# Designing a helical minibinder against V-type ATP synthase subunit F

The site on V-type ATP synthase subunit F from Nautiliaceae posed a problem of nonpolar recognition. Its strands and helices presented mostly hydrophobic side chains, which a binder had to cover by matching their shape without leaving nearby backbone groups short of hydrogen bonds.

Target sequence: MKIVLLGNREECLGFSLCGIETVKVGNFEEDFLKVLKDKNTGLVIIADRYYETFKLKFSNYTKKNALPAIVFIPSFEKTYIQESIKGYLSNVLGIRL

Starting minibinder, 84 residues: DDDDAEDIIETIYKAVKKGGKDAKPEYKKMKKKAKEIYRKLKNFVDKIPWDKLTVAQKEAVKAKILKWLIEIVEIIIKAKKLKD

Folding the sequences together gives this model.
Amino acid sequence: MKIVLLGNREECLGFSLCGIETVKVGNFEEDFLKVLKDKNTGLVIIADRYYETFKLKFSNYTKKNALPAIVFIPSFEKTYIQESIKGYLSNVLGIRL
Amino acid sequence: DDDDAEDIIETIYKAVKKGGKDAKPEYKKMKKKAKEIYRKLKNFVDKIPWDKLTVAQKEAVKAKILKWLIEIVEIIIKAKKLKD
């Protein structure tokens, strides 16, 4: 089962170091739709700067379908401001929707 | 791309050598740790019967996945700070 990250250049470069397949987002709607075409994709990791677009365009699709599972992570620009990423994890329930 | 990842590694390595000490061993430890966490994450995700999970089970699975992803994010940010 494939795991794919959608993010900006820094996120894609960082996550590719550990072997995660990455998609550098130019247009989120188009790039996410391309990822949905690959039925081998089981988990999609998305930088949370794209959360509002995802919520508007794709939330009903993912509620109706078991795959891919969607997990949002903090965008890197947000992690530069926060001293503890563990605080982000405690708040994740509101973002995971 | 593998080529993009190698460019980043080489850029960081050159910057550290310019600083007088070789930080390559510390960077290698961070990369290895991130790869190990990803292997655990991948093995976990591959075993999940996603189509058979309740809503509560799916949320619990996603929370565990997020915890591992946050560990990876922390490693990447620390590696980037070594570049500075």

The binder met this surface with helices 2 and 3 and the loop between them. All structures and effects on binding were computed, not measured. Each mutant was compared with the baseline, the best design up to that point. Residues belong to the binder unless identified as the target's.

## 1. Glu59→Asp and Leu66→Asp

In helix 3, Leu66 lay against target Val71, Ile73 and Leu89, while Glu59 had no stable contact. Predicted binding was reduced. Asp66 reached only target Leu93, and Lys62 lost its hydrogen bond to the backbone of target Ile70. Placing a carboxylate among nonpolar groups was probably costly, and the starting design remained the baseline.

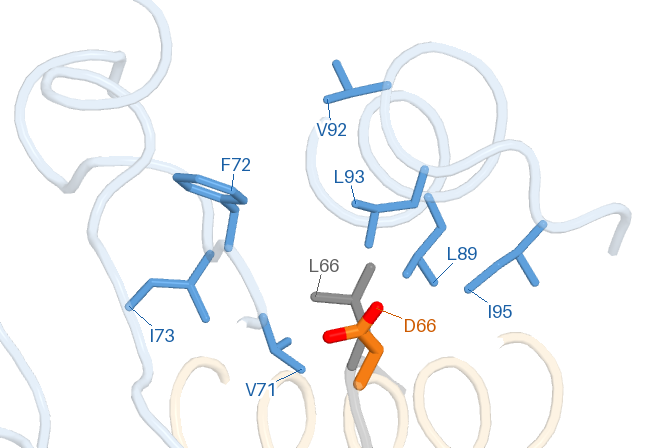
Leu66→Asp near target Val71, Ile73 and Leu89, with the old side chain gray, the new one orange and target residues blue. The close-ups each come from a single predicted structure, whose polar contacts are dashed; only those that persist from model to model count as bonds in the text.

## 2. Tyr38→Lys and Lys58→Ala

Tyr38 of helix 2 covered target Cys18, Gly19 and Ile20, and Lys58 of helix 3 hydrogen-bonded to the backbone of target Ala66. The mutant ranked level with the baseline. Lys38 retained target Cys18 and Ile20, perhaps through its methylene groups, while Ala58 gave up an apparently dispensable bond.

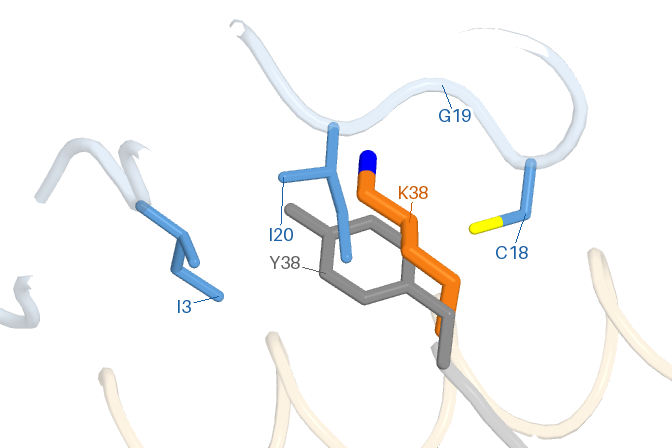
Tyr38→Lys beside target Cys18, Gly19 and Ile20.

## 3. Tyr27→Phe and Leu66→Ala

Tyr27, in helix 2, grazed target Leu17, while Leu66 met target Val71, Ile73 and Leu89. Predicted binding was essentially unchanged. In a shifted pose, Phe27 settled against target Leu17 and Ala66 made only marginal contacts. This suggested that charge, more than lost bulk, had penalized Asp66.

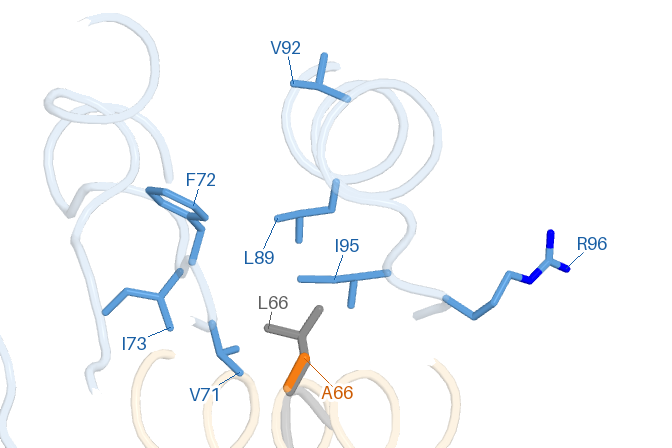
Leu66→Ala near target Val71, Ile73 and Ile95.

## 4. Ile65→Leu and Ile76→Phe

Along helix 3, Ile65 contacted target Leu43, and Ile76 contacted target Gly14, Phe15 and Phe76. The calculation showed no clear preference. Leu65 kept its partner, and binder Phe76 exchanged target Phe15 for Leu17, apparently preserving comparable nonpolar coverage.

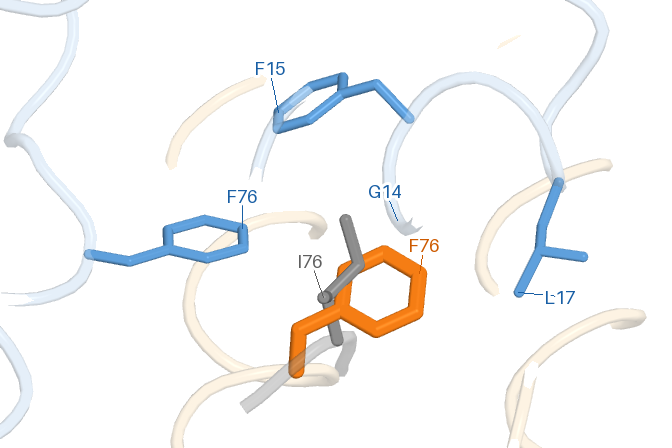
Ile76→Phe with target Gly14, Phe15, Leu17 and Phe76.

## 5. Lys58→Met and Lys67→Arg

Lys58 bonded to the backbone of target Ala66, whereas Lys67, also in helix 3, had no consistent partner. The ranking hardly moved. Met58 only brushed that alanine and Arg67 stayed free, again implying that the hydrogen bond contributed little.

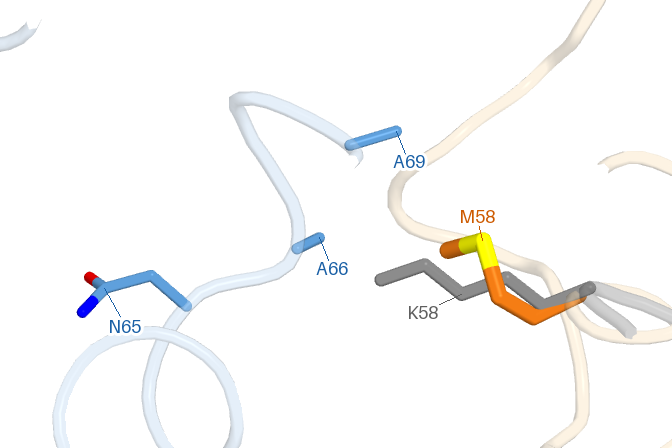
Lys58→Met near target Asn65, Ala66 and Ala69.

## 6. Glu59→Ala and Glu74→Asp

Of these helix 3 glutamates, only Glu74 had a steady contact, with target Ile85. The pair was expected neither to help nor to hurt. Neither replacement engaged the target, so that contact seemed peripheral.

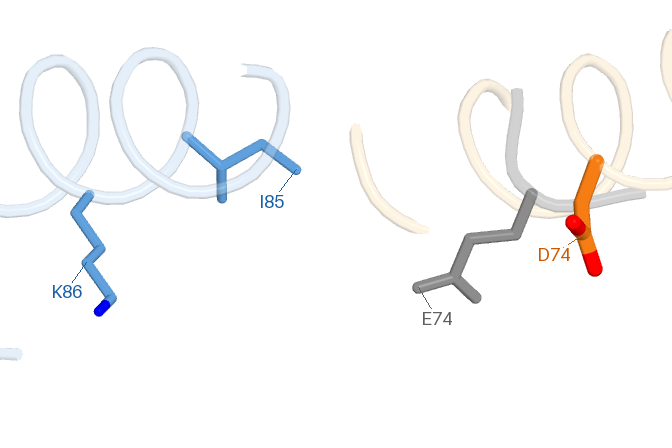
Glu74→Asp beside target Ile85 and Lys86.

## 7. Trp50→Val and Asp51→Val

In the loop, Trp50 rested on target Met1, Leu67 and Ala69, and Asp51 skimmed target Ala66. The mutant ranked far worse. It could not be placed reliably on the target, leaving its contacts unknown. Loss of the broad indole ring was a plausible cause, although the mutations were not separated.

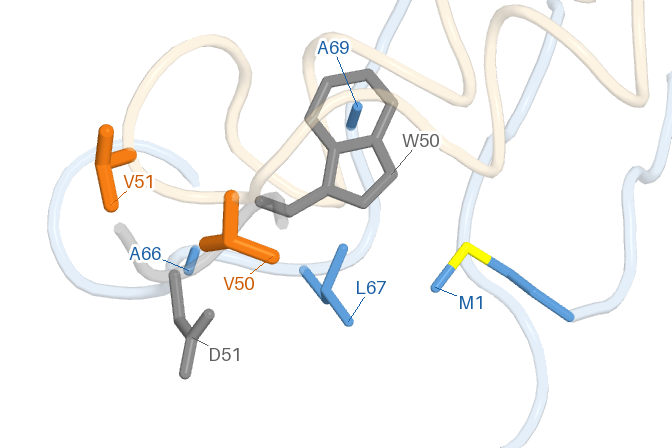
Trp50→Val and Asp51→Val, superimposed on the baseline pose, near target Met1, Ala66, Leu67 and Ala69.

## 8. Lys67→Glu and Ile70→Val

Ile70 of helix 3 touched target Pro74 and Ile85, while Lys67 was unengaged. Predicted binding stayed about the same. Val70 contacted target Ile85 and Leu89, perhaps an even hydrophobic trade, and Glu67 just reached target Leu93.

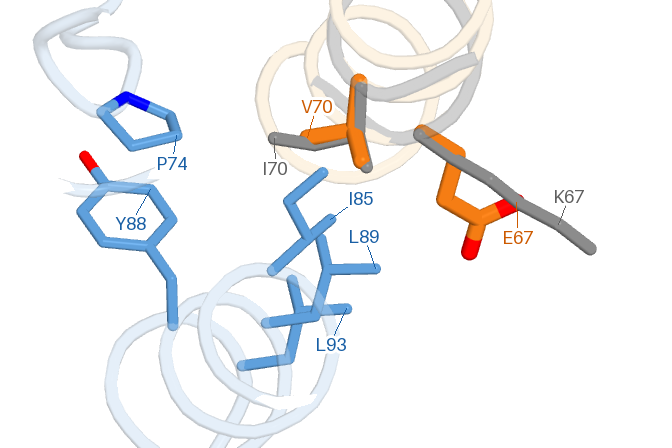
Ile70→Val and Lys67→Glu with target Pro74, Ile85, Leu89 and Leu93.

## 9. Leu66→Ile and Lys67→Arg

Leu66 adjoined target Val71, Ile73 and Leu89, and Lys67 lacked a partner. The calculation treated the mutant as neutral. Ile66 met target Val71 and Leu93, and Arg67 reached target Leu97, suggesting that this patch accepted several packing arrangements.

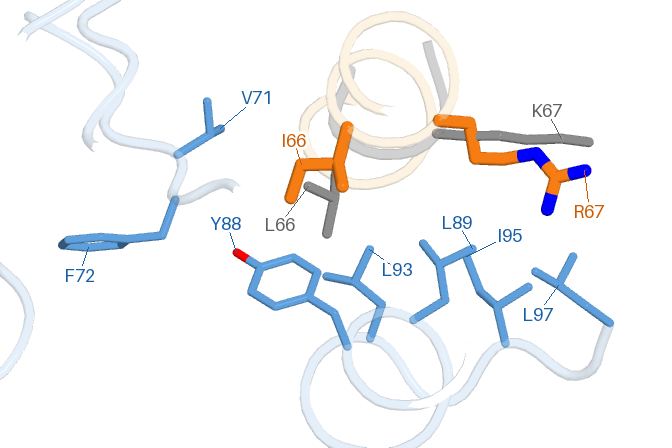
Leu66→Ile and Lys67→Arg near target Val71, Leu89, Leu93 and Leu97.

## 10. Leu69→Phe and Ile72→Val

Midway along helix 3, Leu69 sat on target Ile45 and Ile73, and Ile72 on target Phe15 and Cys18. The calculation disfavored the pair. Phe69 traded target Ile45 for Phe15, Val72 lost target Cys18, and the Lys62 hydrogen bond disappeared. Either the rigid ring or the shortened neighbor could have impaired the fit.

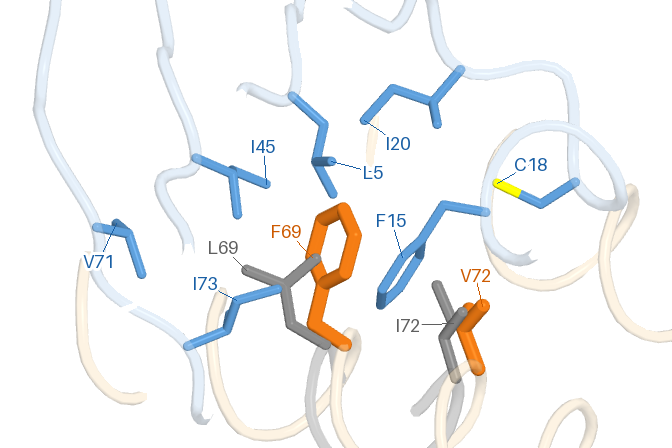
Leu69→Phe and Ile72→Val among target Phe15, Cys18, Ile45 and Ile73.

## 11. Lys35→Arg and Trp50→Val

Lys35 of helix 2 leaned on target Cys18, and Trp50 spanned target Met1, Leu67 and Ala69. Predicted binding was sharply reduced. Arg35 kept its contact and added a hydrogen bond to the backbone of target Leu17, but Val50 reached only target Ala66 and Leu67. Two large losses now shared Trp50→Val, suggesting that valine was too small here.

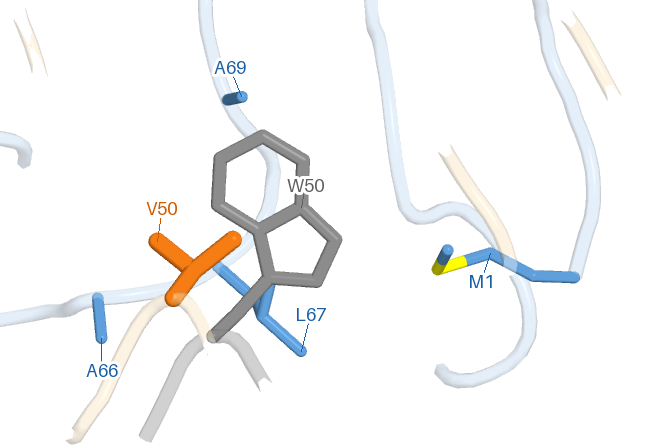
Trp50→Val beside target Met1, Ala66, Leu67 and Ala69.

## 12. Tyr38→Trp and Leu69→Trp

Tyr38 lay across target Cys18 through Ile20, and Leu69 against target Ile45 and Ile73. These mutations were expected to hurt greatly. No dependable pose emerged. The two indoles may have crowded the interface, but neither could be blamed individually.

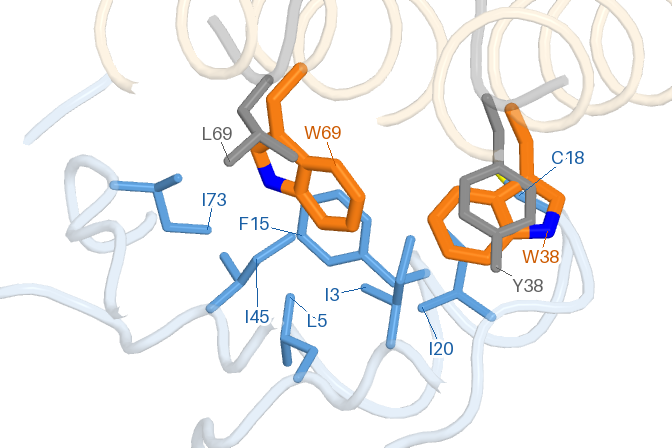
Leu69→Trp and Tyr38→Trp, overlaid on the baseline pose, with target Cys18, Ile20, Ile45 and Ile73.

## 13. Tyr27→Trp and Glu59→Asp

Tyr27 lightly touched target Leu17, and Glu59 held no contact. The mutant ranked alongside the baseline. Neither new residue engaged the target, and the Lys62 hydrogen bond was lost without evident cost. Tolerance of Asp59 further implicated Asp66 in the first mutant.

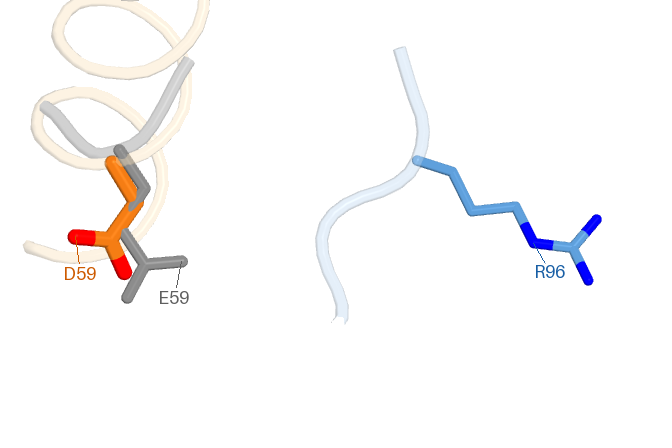
Glu59→Asp near target Arg96.

## 14. Ala34→Phe and Leu66→Tyr

Ala34 of helix 2 scarcely reached target Cys18, while Leu66 covered target Val71, Ile73 and Leu89. Little changed in predicted binding. Phe34 met target Leu17 and Cys18, and Tyr66 spread over target Val71, Phe72, Ile85, Tyr88 and Leu89. Contacts lost by Lys35, Val45 and Lys62 may have offset these gains.

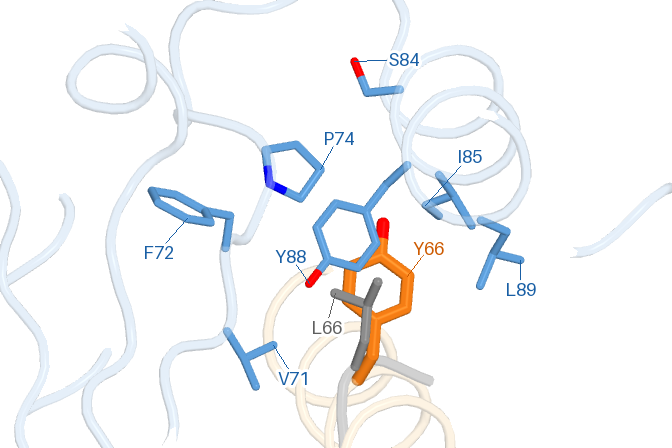
Leu66→Tyr among target Val71, Phe72, Ile85, Tyr88 and Leu89.

## 15. Asp51→Met and Ile77→Asn

Asp51 grazed target Ala66, and Ile77, late in helix 3, contacted target Thr79. The pair was neither favored nor disfavored by the calculation. Met51 rested against target Ala66 while Asn77 only brushed target Tyr80, possibly balancing a gain against a loss.

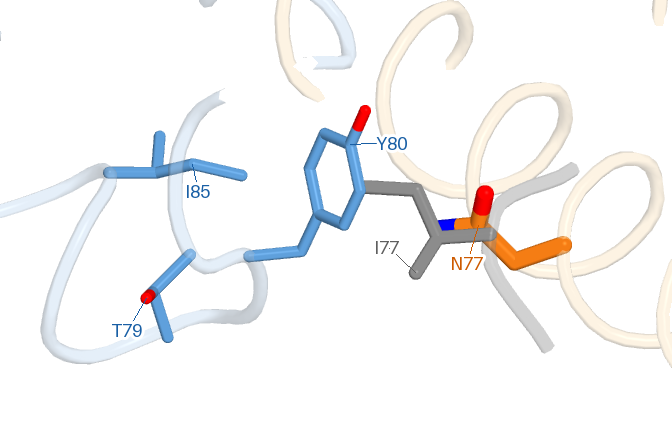
Ile77→Asn near target Thr79, Tyr80 and Ile85.

## 16. Asp4→Glu and Tyr38→Leu

Asp4 of helix 1 had no stable contact, whereas Tyr38 covered target Cys18, Gly19 and Ile20. This mutant ranked worse. Glu4 stayed free and Leu38 kept the same partners, but the pose shifted, and Asp46 and Lys62 lost their bonds to the target backbone. Since lysine had been tolerated at position 38, leucine's shorter, branched shape was a likelier cause than lost aromaticity.

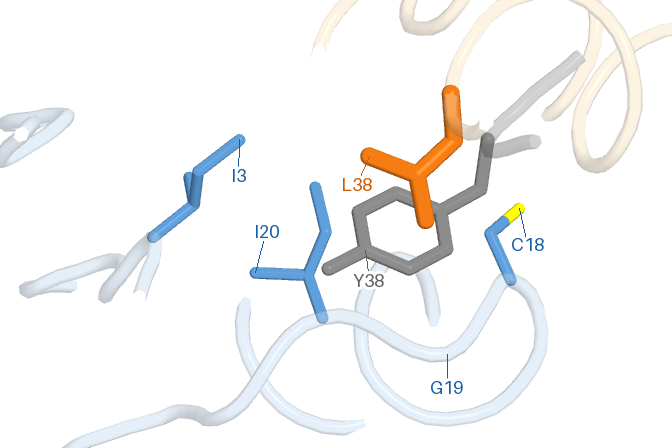
Tyr38→Leu with target Ile3, Cys18, Gly19 and Ile20.

## 17. Glu59→His and Glu74→Gln

Glu59 was unengaged, and Glu74 lay against target Ile85. No appreciable change in binding was predicted. His59 skimmed target Gly94 and Arg96, and Gln74 target Gln82, probably too lightly to matter.

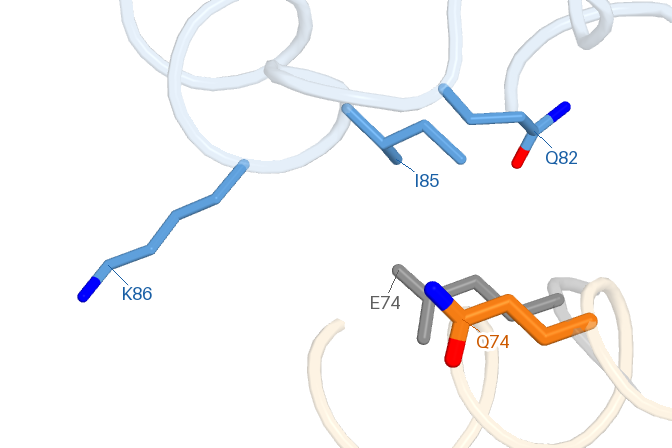
Glu74→Gln near target Gln82, Ile85 and Lys86.

## 18. Asp1→Ser and Tyr27→Phe

The N-terminal Asp1 had no partner, and Tyr27 made glancing contact with target Leu17. Predicted binding was improved, and both mutations entered the baseline. Ser1 remained free and Phe27 still only grazed target Leu17, although Ile9 gained contact with target Leu13. The contacts did not explain the gain, and Tyr27→Phe had earlier been part of a neutral pair.

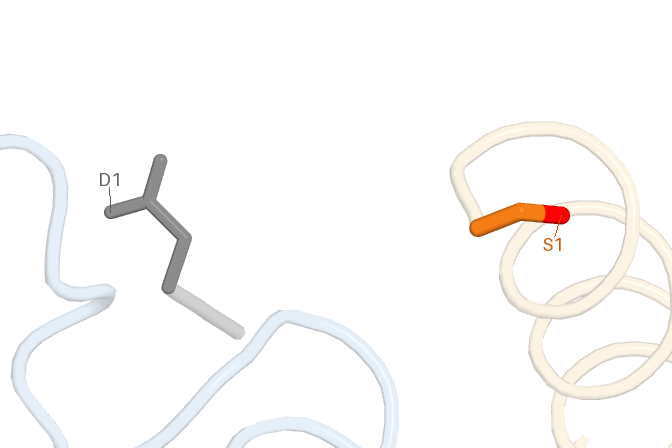
Asp1→Ser, with the old binder laid onto the new pose and no target residue close enough to draw.

## 19. Thr11→Pro and Asp51→Arg

In the new baseline, Thr11 of helix 1 lacked a stable contact, and Asp51 just reached target Ala66. The calculation favored the pair, and both were retained. Arg51 lay against target Ala66, Phe27 closed on target Leu17, and Leu66 lost target Ile73. Arginine's long chain may have helped, although Met51 had made the same contact in a neutral mutant. Pro11 stayed off the target but could have reshaped helix 1.

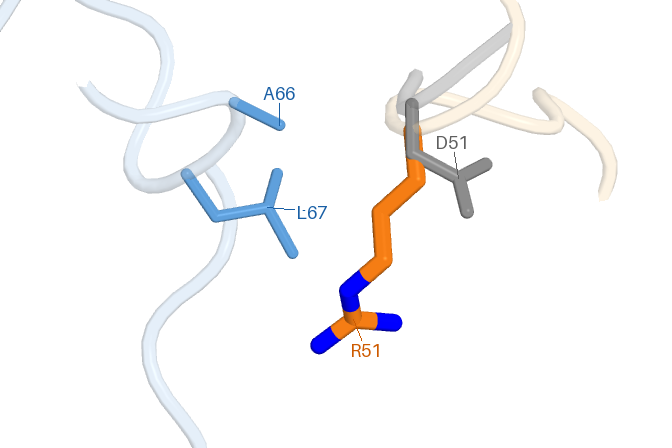
Asp51→Arg beside target Ala66 and Leu67.

## The final design and what the target favors

The best design carried Asp1→Ser, Thr11→Pro, Tyr27→Phe and Asp51→Arg. It ranked far better than the start, and its confidently predicted interface included a salt bridge from Lys80 to target Glu10.

Final sequence: SDDDAEDIIEPIYKAVKKGGKDAKPEFKKMKKKAKEIYRKLKNFVDKIPWRKLTVAQKEAVKAKILKWLIEIVEIIIKAKKLKD

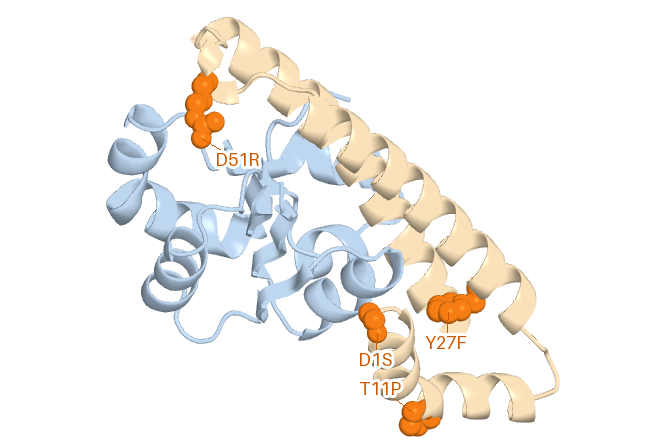
The final complex, with the target pale blue, the binder pale orange and side chains that differ from the start as orange spheres.

The predictions favored preserving the hydrophobic center: a broad aromatic residue at position 50 over target Met1, Leu67 and Ala69, aliphatic Leu69 on the target strands, and Ile72 against target Phe15. Position 38 suited tyrosine or a long lysine beside target Cys18 and Ile20. Val45, Ile65, Ile70, Val73 and Ile76 extended the nonpolar face, while Lys42 and Asp46, never varied, bonded to the backbone of target Met1. Position 66 accepted uncharged side chains of widely differing size.

The calculations argued against valine at 50, aspartate at 66, leucine at 38 and the combinations that placed bulky rings at 69, though each inference rested on paired mutations. They favored keeping the central fit intact and adjusting its surroundings, with Ser1 alongside Phe27 and Pro11 alongside Arg51.